Side-chain swaps in a minibinder against a Pseudomonas CBM-cenC domain-containing protein

The target is a CBM-cenC domain-containing protein from an unclassified Pseudomonas.

Target sequence: MIGNKLATHQENLILNGDFSQGEEHWRLNAPVEIRDGYCYASGGGSADQSDVKLKPGTYRLSFEGLFLDETKSYVNVALEMSNLRLQLFVRPGADYVTYSVGFSVPKPSHGDVDLLSVMLIGQGAGGKFRNVKLVLDEA

Starting binder sequence: MKLKKASYKMKVAILAWHFEEARNDEDSKFAGGDINIDVDEEELEEFKEELKPLNDEFVKKWKKLKDDDEKFKLFKKYARKVLKLI

A model of the two together, with the target as the first chain:
């Protein structure tokens, strides 16, 4: 493999996070649709991706969002082994805004990795999500 | 009780609570949102007290930063310190 020229190159652990491959790797619950590089969800619709393997370390999750009303659209992050739930609330606006969160995963007791799910939820008029990225930043 | 002997679930809780100020900083898009994890609250409080000096140092530095990338660098530095202790 040729790919490690850059000291800071970080692989996106979210597959099809830029939605360039349509609905691939995303489980959709209507009302939701994938278009030209974004996911549009409204009225409780969602897109989710699960079983993302996490080795110990510190992560940064990010996404760009453009939301249409004050109803609480959000991104949910869940870790299966610990049952941690993290909800990231967004705000309405005229333009895309980049949101991010950092979190850390300690070493599991039995040598297994934790499993992450990410869910994009649109409430009310909802909004657009794009460029969903999860990056392990080495400890 | 020693940090290294905490269960995996408790270690995740320790990390989540240690950086709560970062996640609840309304002036930053790096952090925000609600955390939910079900652990023994008395046990967690004991660990938080042990880590208080480190957390106070982190919070003091965090509050001086405006840039989200700089905030993430600080988050990573202190996350690394906590991870070595647990």

Every structure and binding outcome described here comes from computation rather than experiment.

In round 1, with F75N applied to the starting binder, predicted binding to the target is greatly reduced. F75, in the binder's third helix, rests against target T58, G102 and F103, whereas the small, polar asparagine keeps no lasting contact. Binder K29 and F30 also lose their backbone hydrogen bonds to target S100 and V101. The ring probably covers a surface left open by the glycine's lack of a side chain. The starting binder remains the working design.

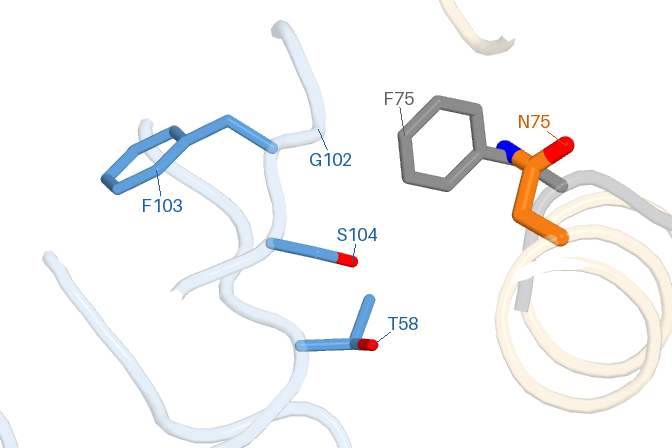
F75N beside target T58, G102, F103 and S104, with the old side chain gray, the new one orange and target residues blue. Here and below, any dashes link polar atoms that lie close in one sampled model; only those that persist from model to model count as bonds in the text.

According to the prediction for round 2, the I37V variant binds worse than the working design. Binder I37 lies in a loop and meets target S82 and L84. Valine, one carbon shorter, reaches L84 alone, and the backbone hydrogen bond between binder F30 and target V101 disappears. Reduced nonpolar bulk may account for the loss, and the swap is dropped.

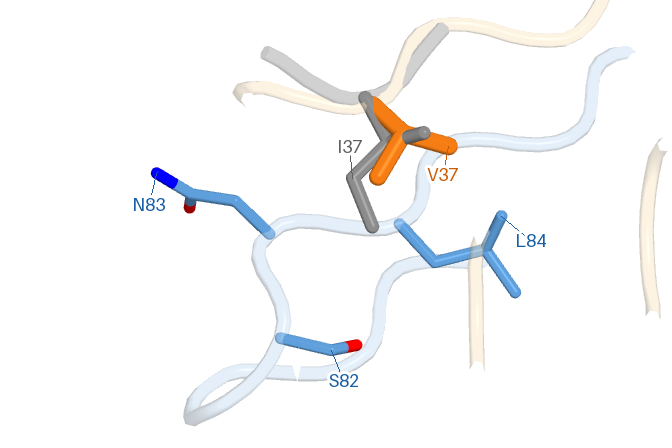
I37V beside target S82, N83 and L84.

Round 3 assesses I37N, and this variant is predicted to bind less strongly than the working design. Asparagine only grazes target N83 and L84, and its polar amide is presumably a poor neighbor for the leucine. Binder A31 and G32 gain backbone hydrogen bonds to target S100 and F89, but the F30 bond is lost again, as is the contact of binder L83 with target P106. I37 stays.

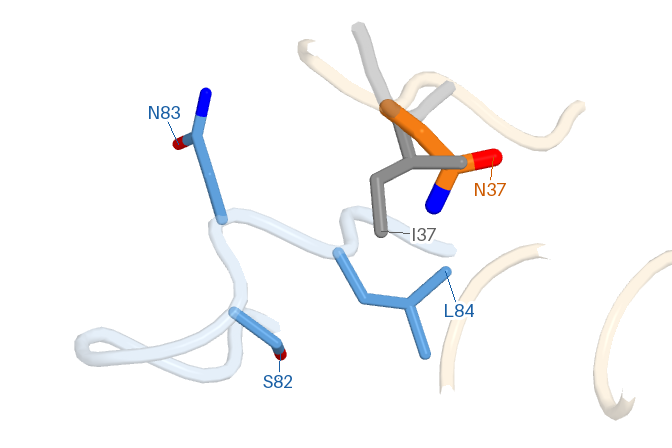
I37N beside target S82, N83 and L84.

In round 4 the binder is altered by R23Y/D68P, and its modelled grip on the target tightens. R23, in the first helix, only brushes target L86 and V101. Tyrosine settles against both and hydrogen-bonds to the backbone of target G102, a sensible fit for a nonpolar ring with a polar tip. Position 68, in the third helix, stays at the fringe of target R60 with either residue. Binder Y8 gains contact with target V105, while the F30 backbone bond is lost here too, so that bond seems dispensable. The contacts point toward Y23, although this round cannot separate the swaps. Both enter the working design.

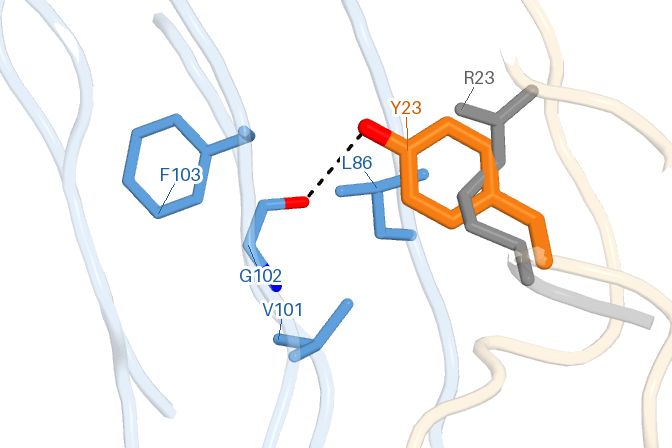
R23Y beside target L86, V101, G102 and F103.

In comparison to the working design, the Y8V/I37V binder of round 5 shows a large loss of predicted affinity. Y8, in the first helix, spans target M81, S82, V105, P106 and P108 and hydrogen-bonds to target D114. Valine reaches only S82, P108 and S109 and has no hydroxyl to offer the aspartate. Binder V37 merely skims target N83, and binder K9 and L15 lose contacts along the first helix. Since I37V is unfavorable by itself, the loss cannot be assigned wholly to Y8V. Neither swap is kept.

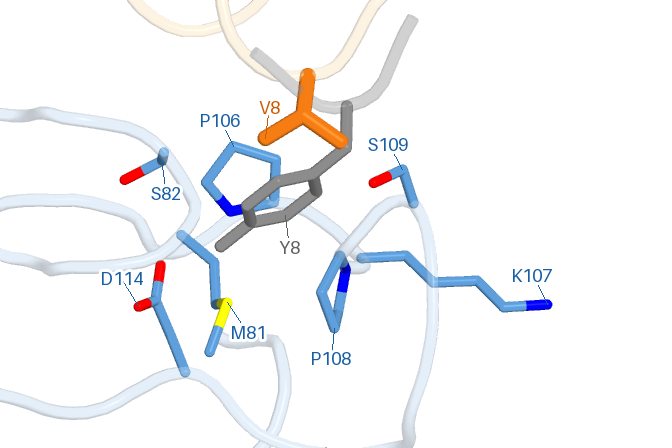
Y8V beside target M81, S82, P106, K107, P108, S109 and D114.

Following K29E in round 6, the target is expected to be bound about as well as by the working design. This binder loop residue gives up contact with target Y99 but retains V97 and its backbone hydrogen bond to S100. Tolerance of a charge reversal suggests that, in this arrangement, the backbone matters more than the lysine's charge. The working design keeps K29.

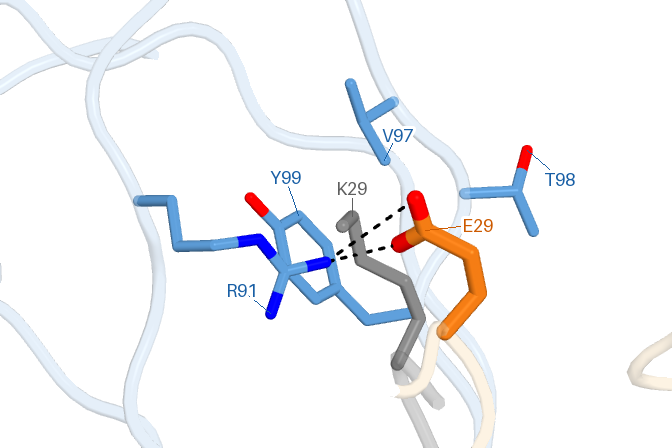
K29E beside target R91, V97, T98 and Y99.

With Y8M/Y23N/L83W applied in round 7, predicted binding is greatly reduced. The variant cannot be placed reliably on the target, so its contacts are unknown. The swaps remove the tyrosines that hydrogen-bond to target D114 and G102, and they put a bulky indole where binder L83, in the third helix, meets target P106. Any of these could be responsible, and all are discarded.

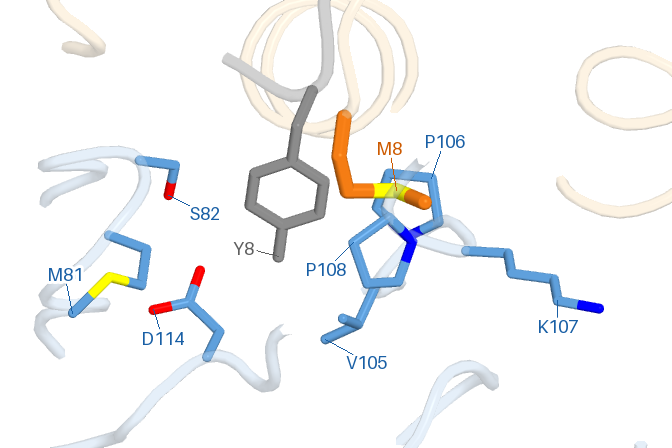
Y8M, with the variant laid onto the earlier design's pose, beside target M81, S82, V105, P106, K107, P108 and D114.

According to the prediction for round 8, the F72M/R80K/L83A variant binds far worse than the working design. All three positions lie in the third helix. Binder F72 contacts target Y59, R60, G102 and D137, whereas methionine retains only R60. K80 loses the arginine's faint contact with target A139, and A83 no longer reaches target P106. The binder adopts a different pose, plausibly because the helix has lost much of its nonpolar contact surface. The individual effects are unresolved, and the working design is unchanged.

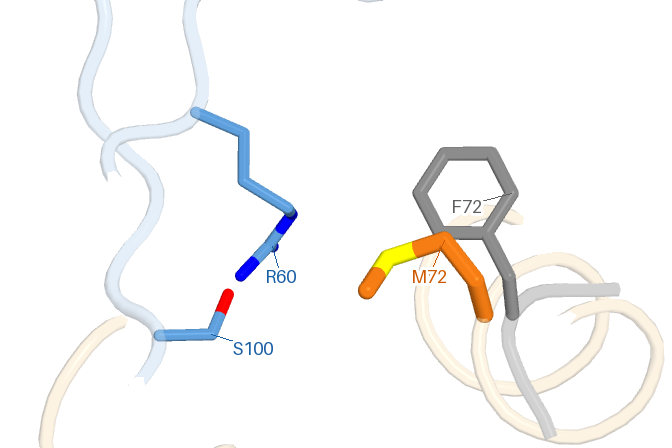
F72M, with the old binder laid onto the new pose, beside target R60 and S100.

Round 9 assesses H18F, and the variant is predicted to bind about as strongly as the working design. Neither residue at this first-helix position makes a persistent contact with the target. Elsewhere, binder K76 gains contact with target T58, and binder N36 loses its backbone hydrogen bond to target R85. The swap is not adopted in this round.

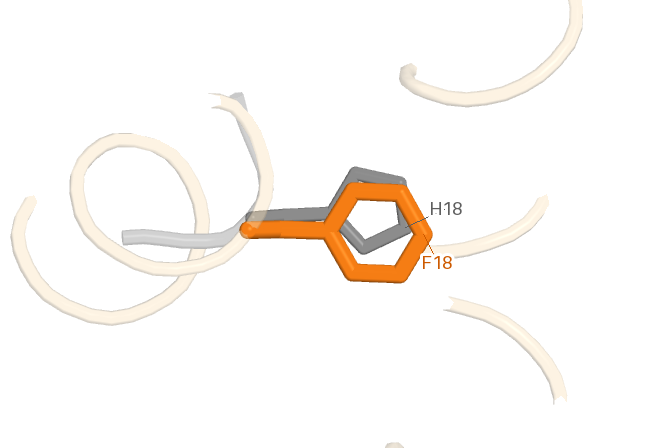
H18F, with no target residue close enough to be drawn.

In round 10 the binder is altered by L15S/Y23L, and its modelled grip loosens greatly. L15, in the first helix, lies against target S104 and P106. Serine trades P106 for F103 and hydrogen-bonds to the S104 backbone. Binder L23 loses the tyrosine's contacts and only brushes target S100. The pose shifts, bringing binder K9 against target N83 and L84 while binder V12 leaves target S82 and P106. The new hydrogen bonds apparently do not make up for the lost packing, and both swaps are dropped.

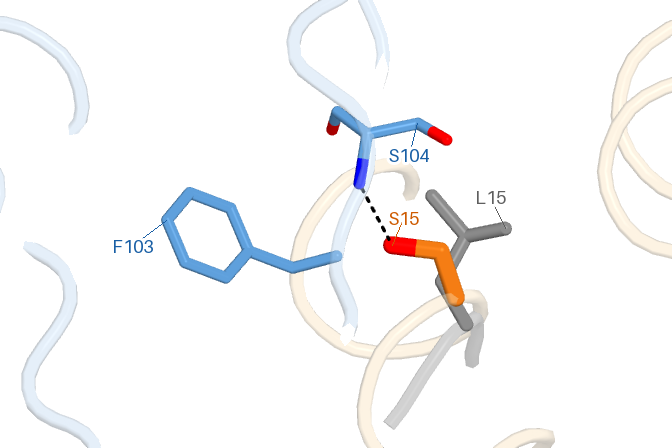
L15S, with the old binder laid onto the new pose, beside target F103 and S104.

In comparison to the working design, the I37L/D69S binder of round 11 shows essentially no change in predicted affinity. Yet binder L37 has no lasting target contact, and S69, in the third helix, gives up the aspartate's salt bridge to target R60. That bridge therefore appears nonessential. Contacts do not explain why leucine is tolerated at position 37 when valine and asparagine are not. Its isoleucine-like size and nonpolar character may help the binder hold its own shape, although the accompanying swap limits this inference. Neither is carried forward.

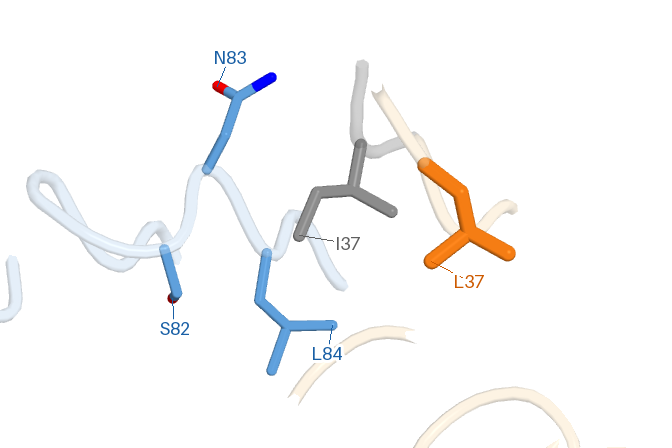
I37L beside target S82, N83 and L84.

Following Y23R in round 12, the target is expected to be bound worse than by the working design. Arginine keeps contact with target V101 but loses L86 and the hydrogen bond to the G102 backbone, and binder Y8 leaves target V105. Because P68 is still present, this reversal isolates the tyrosine as a contributor to the gain in round 4. Its ring likely suits this nonpolar patch better than a flexible, charged chain. Y23 stays.

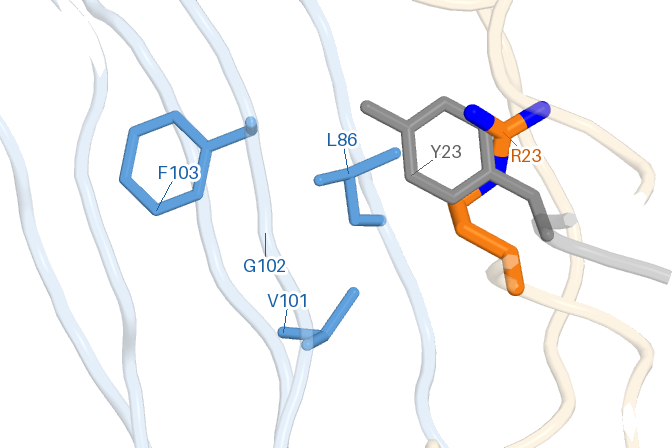
Y23R beside target L86, V101, G102 and F103.

With E21P/A31S/D34S applied in round 13, predicted binding is enhanced. Position 21, in the first helix, stays clear of the target before and after. In the binder's strand, A31 lightly contacts target L88 and S100, while S31 pairs its backbone with target F89, hydrogen-bonds to the V90 backbone and rests against R91. Binder S34 replaces the aspartate's glancing contacts with a backbone hydrogen bond to target Q87.

The neighboring loop rearranges as well. Binder K29 exchanges its backbone bond to target S100 for one to R91, and binder F30 gains target F63 and L88. Better pairing with the target strand is a plausible cause of the gain, though no single swap can be credited from this round. All three join the working design.

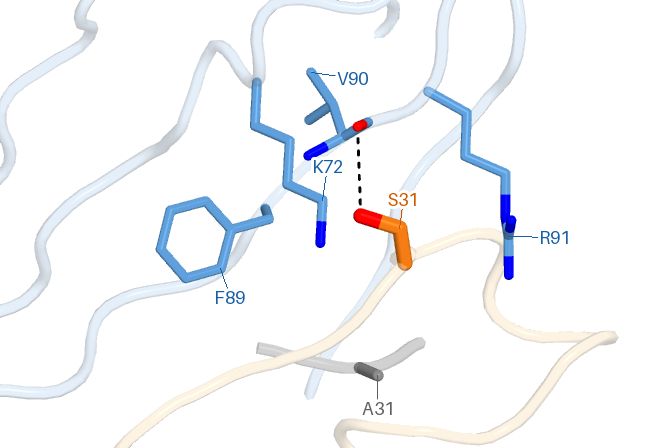
A31S, with the old binder laid onto the new pose, beside target K72, F89, V90 and R91.

According to the prediction for round 14, the Y23R/R80E variant binds worse than the working design. Binder Y23 now covers target L86, L88 and V101, of which arginine retains only V101. Binder E80 loses a marginal contact with target A139, and binder F30 leaves target V90. The result agrees with round 12, although the charge reversal at position 80 may contribute. Both swaps are dropped.

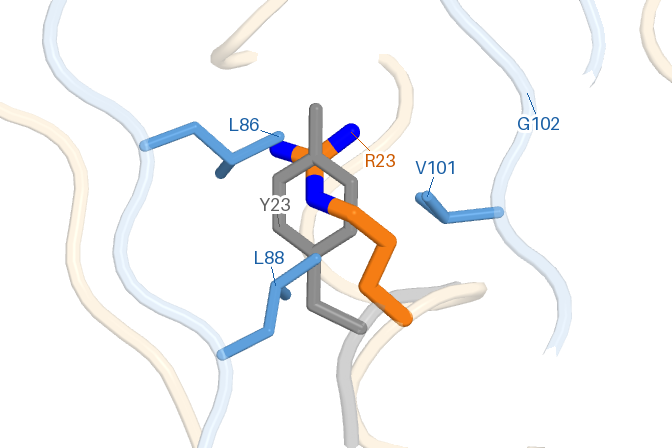
Y23R beside target L86, L88, V101 and G102.

Round 15 assesses L15E/E26Q/F75Y, and the variant is predicted to bind far less strongly than the working design. No dependable placement on the target emerges. L15E introduces a charge where leucine meets target S104 and P106, and F75Y adds a hydroxyl to the ring lying on target T58, G102 and F103. Binder E26, in a loop, has no lasting contact to lose. Added polarity at either packed site is a possible cause, but the swaps are not tested separately. None is kept.

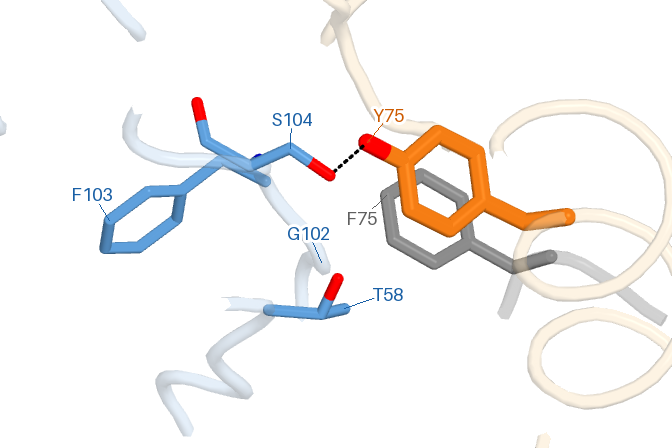
F75Y beside target T58, G102, F103 and S104.

In round 16 the binder is altered by K29I/S31A, and its modelled grip loosens. Binder I29 loses the backbone hydrogen bond to target R91 and only skims target V97 through S100. Binder A31 leaves target F89, V90 and R91 for L88 and Y99, pairing its backbone with S100 instead. Binder F30 loses target F63, L88 and V90. The arrangement established in round 13 thus appears to come undone, and the working design retains K29 and S31.

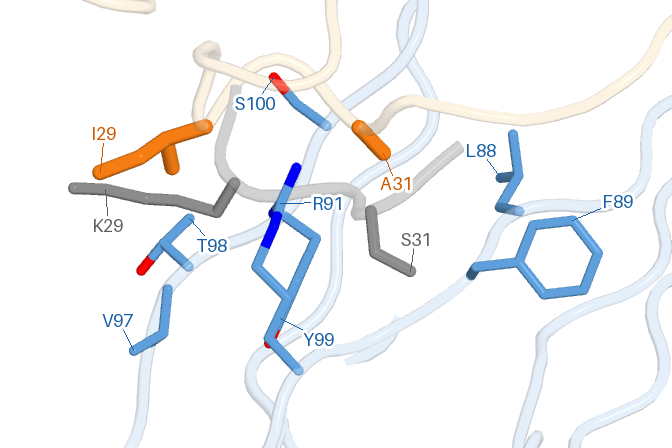
K29I/S31A beside target L88, F89, R91, V97, T98, Y99 and S100.

In comparison to the working design, the H18F binder of round 17 shows a gain in predicted affinity. Position 18 still makes no persistent target contact, but binder S31 gains a further hydrogen bond to the backbone of target F89. The same swap is neutral in round 9, before E21P/A31S/D34S, so its effect seems indirect and dependent on the surrounding sequence. The contacts do not reveal how it acts. F18 enters the working design.

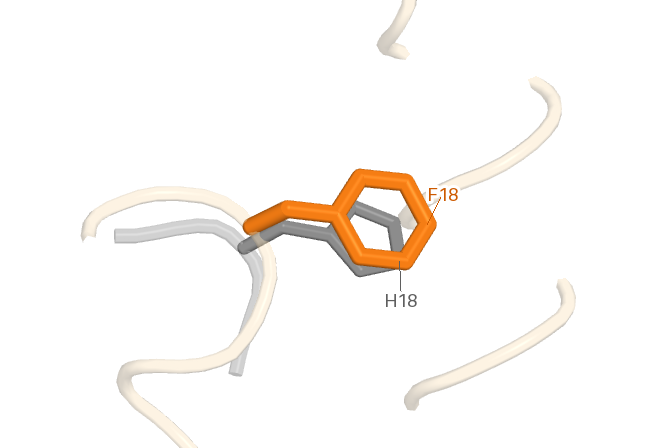
H18F, with no target residue near enough to appear.

Following S31A in round 18, the target is expected to be bound far worse than by the working design. Alanine still touches target F89 but loses the hydrogen bonds to F89 and V90 and the contact with R91. Binder Y23, S34 and I35 find new contacts, while binder Y8, K9 and V12 lose target D114, S82 and L84, respectively. This lone swap isolates the serine's importance in this sequence, and its hydroxyl probably holds the binder strand in register. S31 stays.

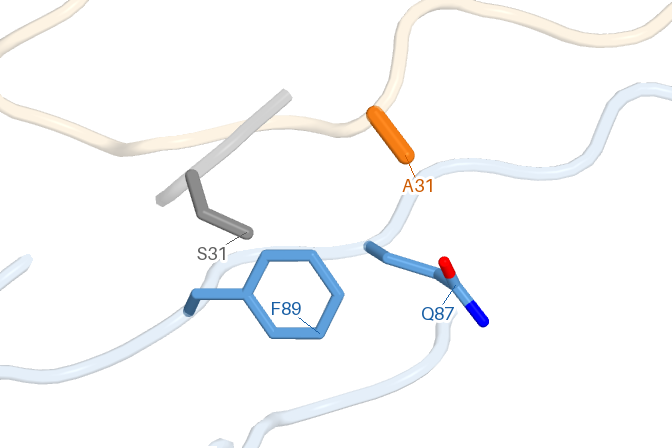
S31A, with the old binder laid onto the new pose, beside target Q87 and F89.

The best design overall is that of round 17, carrying H18F/E21P/R23Y/A31S/D34S/D68P. It is predicted to bind far better than the starting binder, with a confidently modelled interface.

Final binder sequence: MKLKKASYKMKVAILAWFFEPAYNDEDSKFSGGSINIDVDEEELEEFKEELKPLNDEFVKKWKKLKDPDEKFKLFKKYARKVLKLI

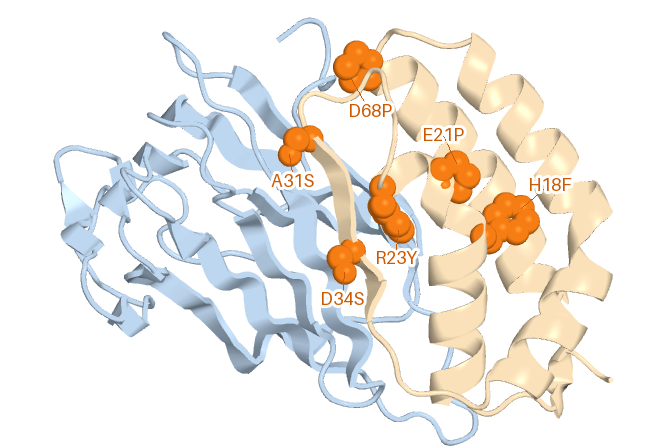
The final complex, with the target pale blue, the binder pale orange and side chains that differ from the start shown as orange spheres.

The predictions favor a binder that pairs a strand with target R85 through F89 and surrounds that pairing with aromatic and aliphatic side chains. Single swaps give the clearest support to serine at binder position 31, bonding to the backbone of target F89 and V90; tyrosine at 23, covering target L86, L88 and V101 and bonding to G102; and phenylalanine at 75, over target T58, G102 and F103. Position 37 favors isoleucine and may tolerate leucine. F18 helps only in the later sequence, without touching the target.

Contacts and combined swaps also support keeping binder Y8 by target D114, nonpolar V12, L15 and L83 around target P106, F30 against target F63 and L88, and F72 by target Y59 and R60. The charges at binder positions 29 and 69 appear less important where tested. The predictions disfavor shrinking the packed side chains or making them polar, placing arginine at 23, and removing the hydroxyl at 31 once the strand has paired around it.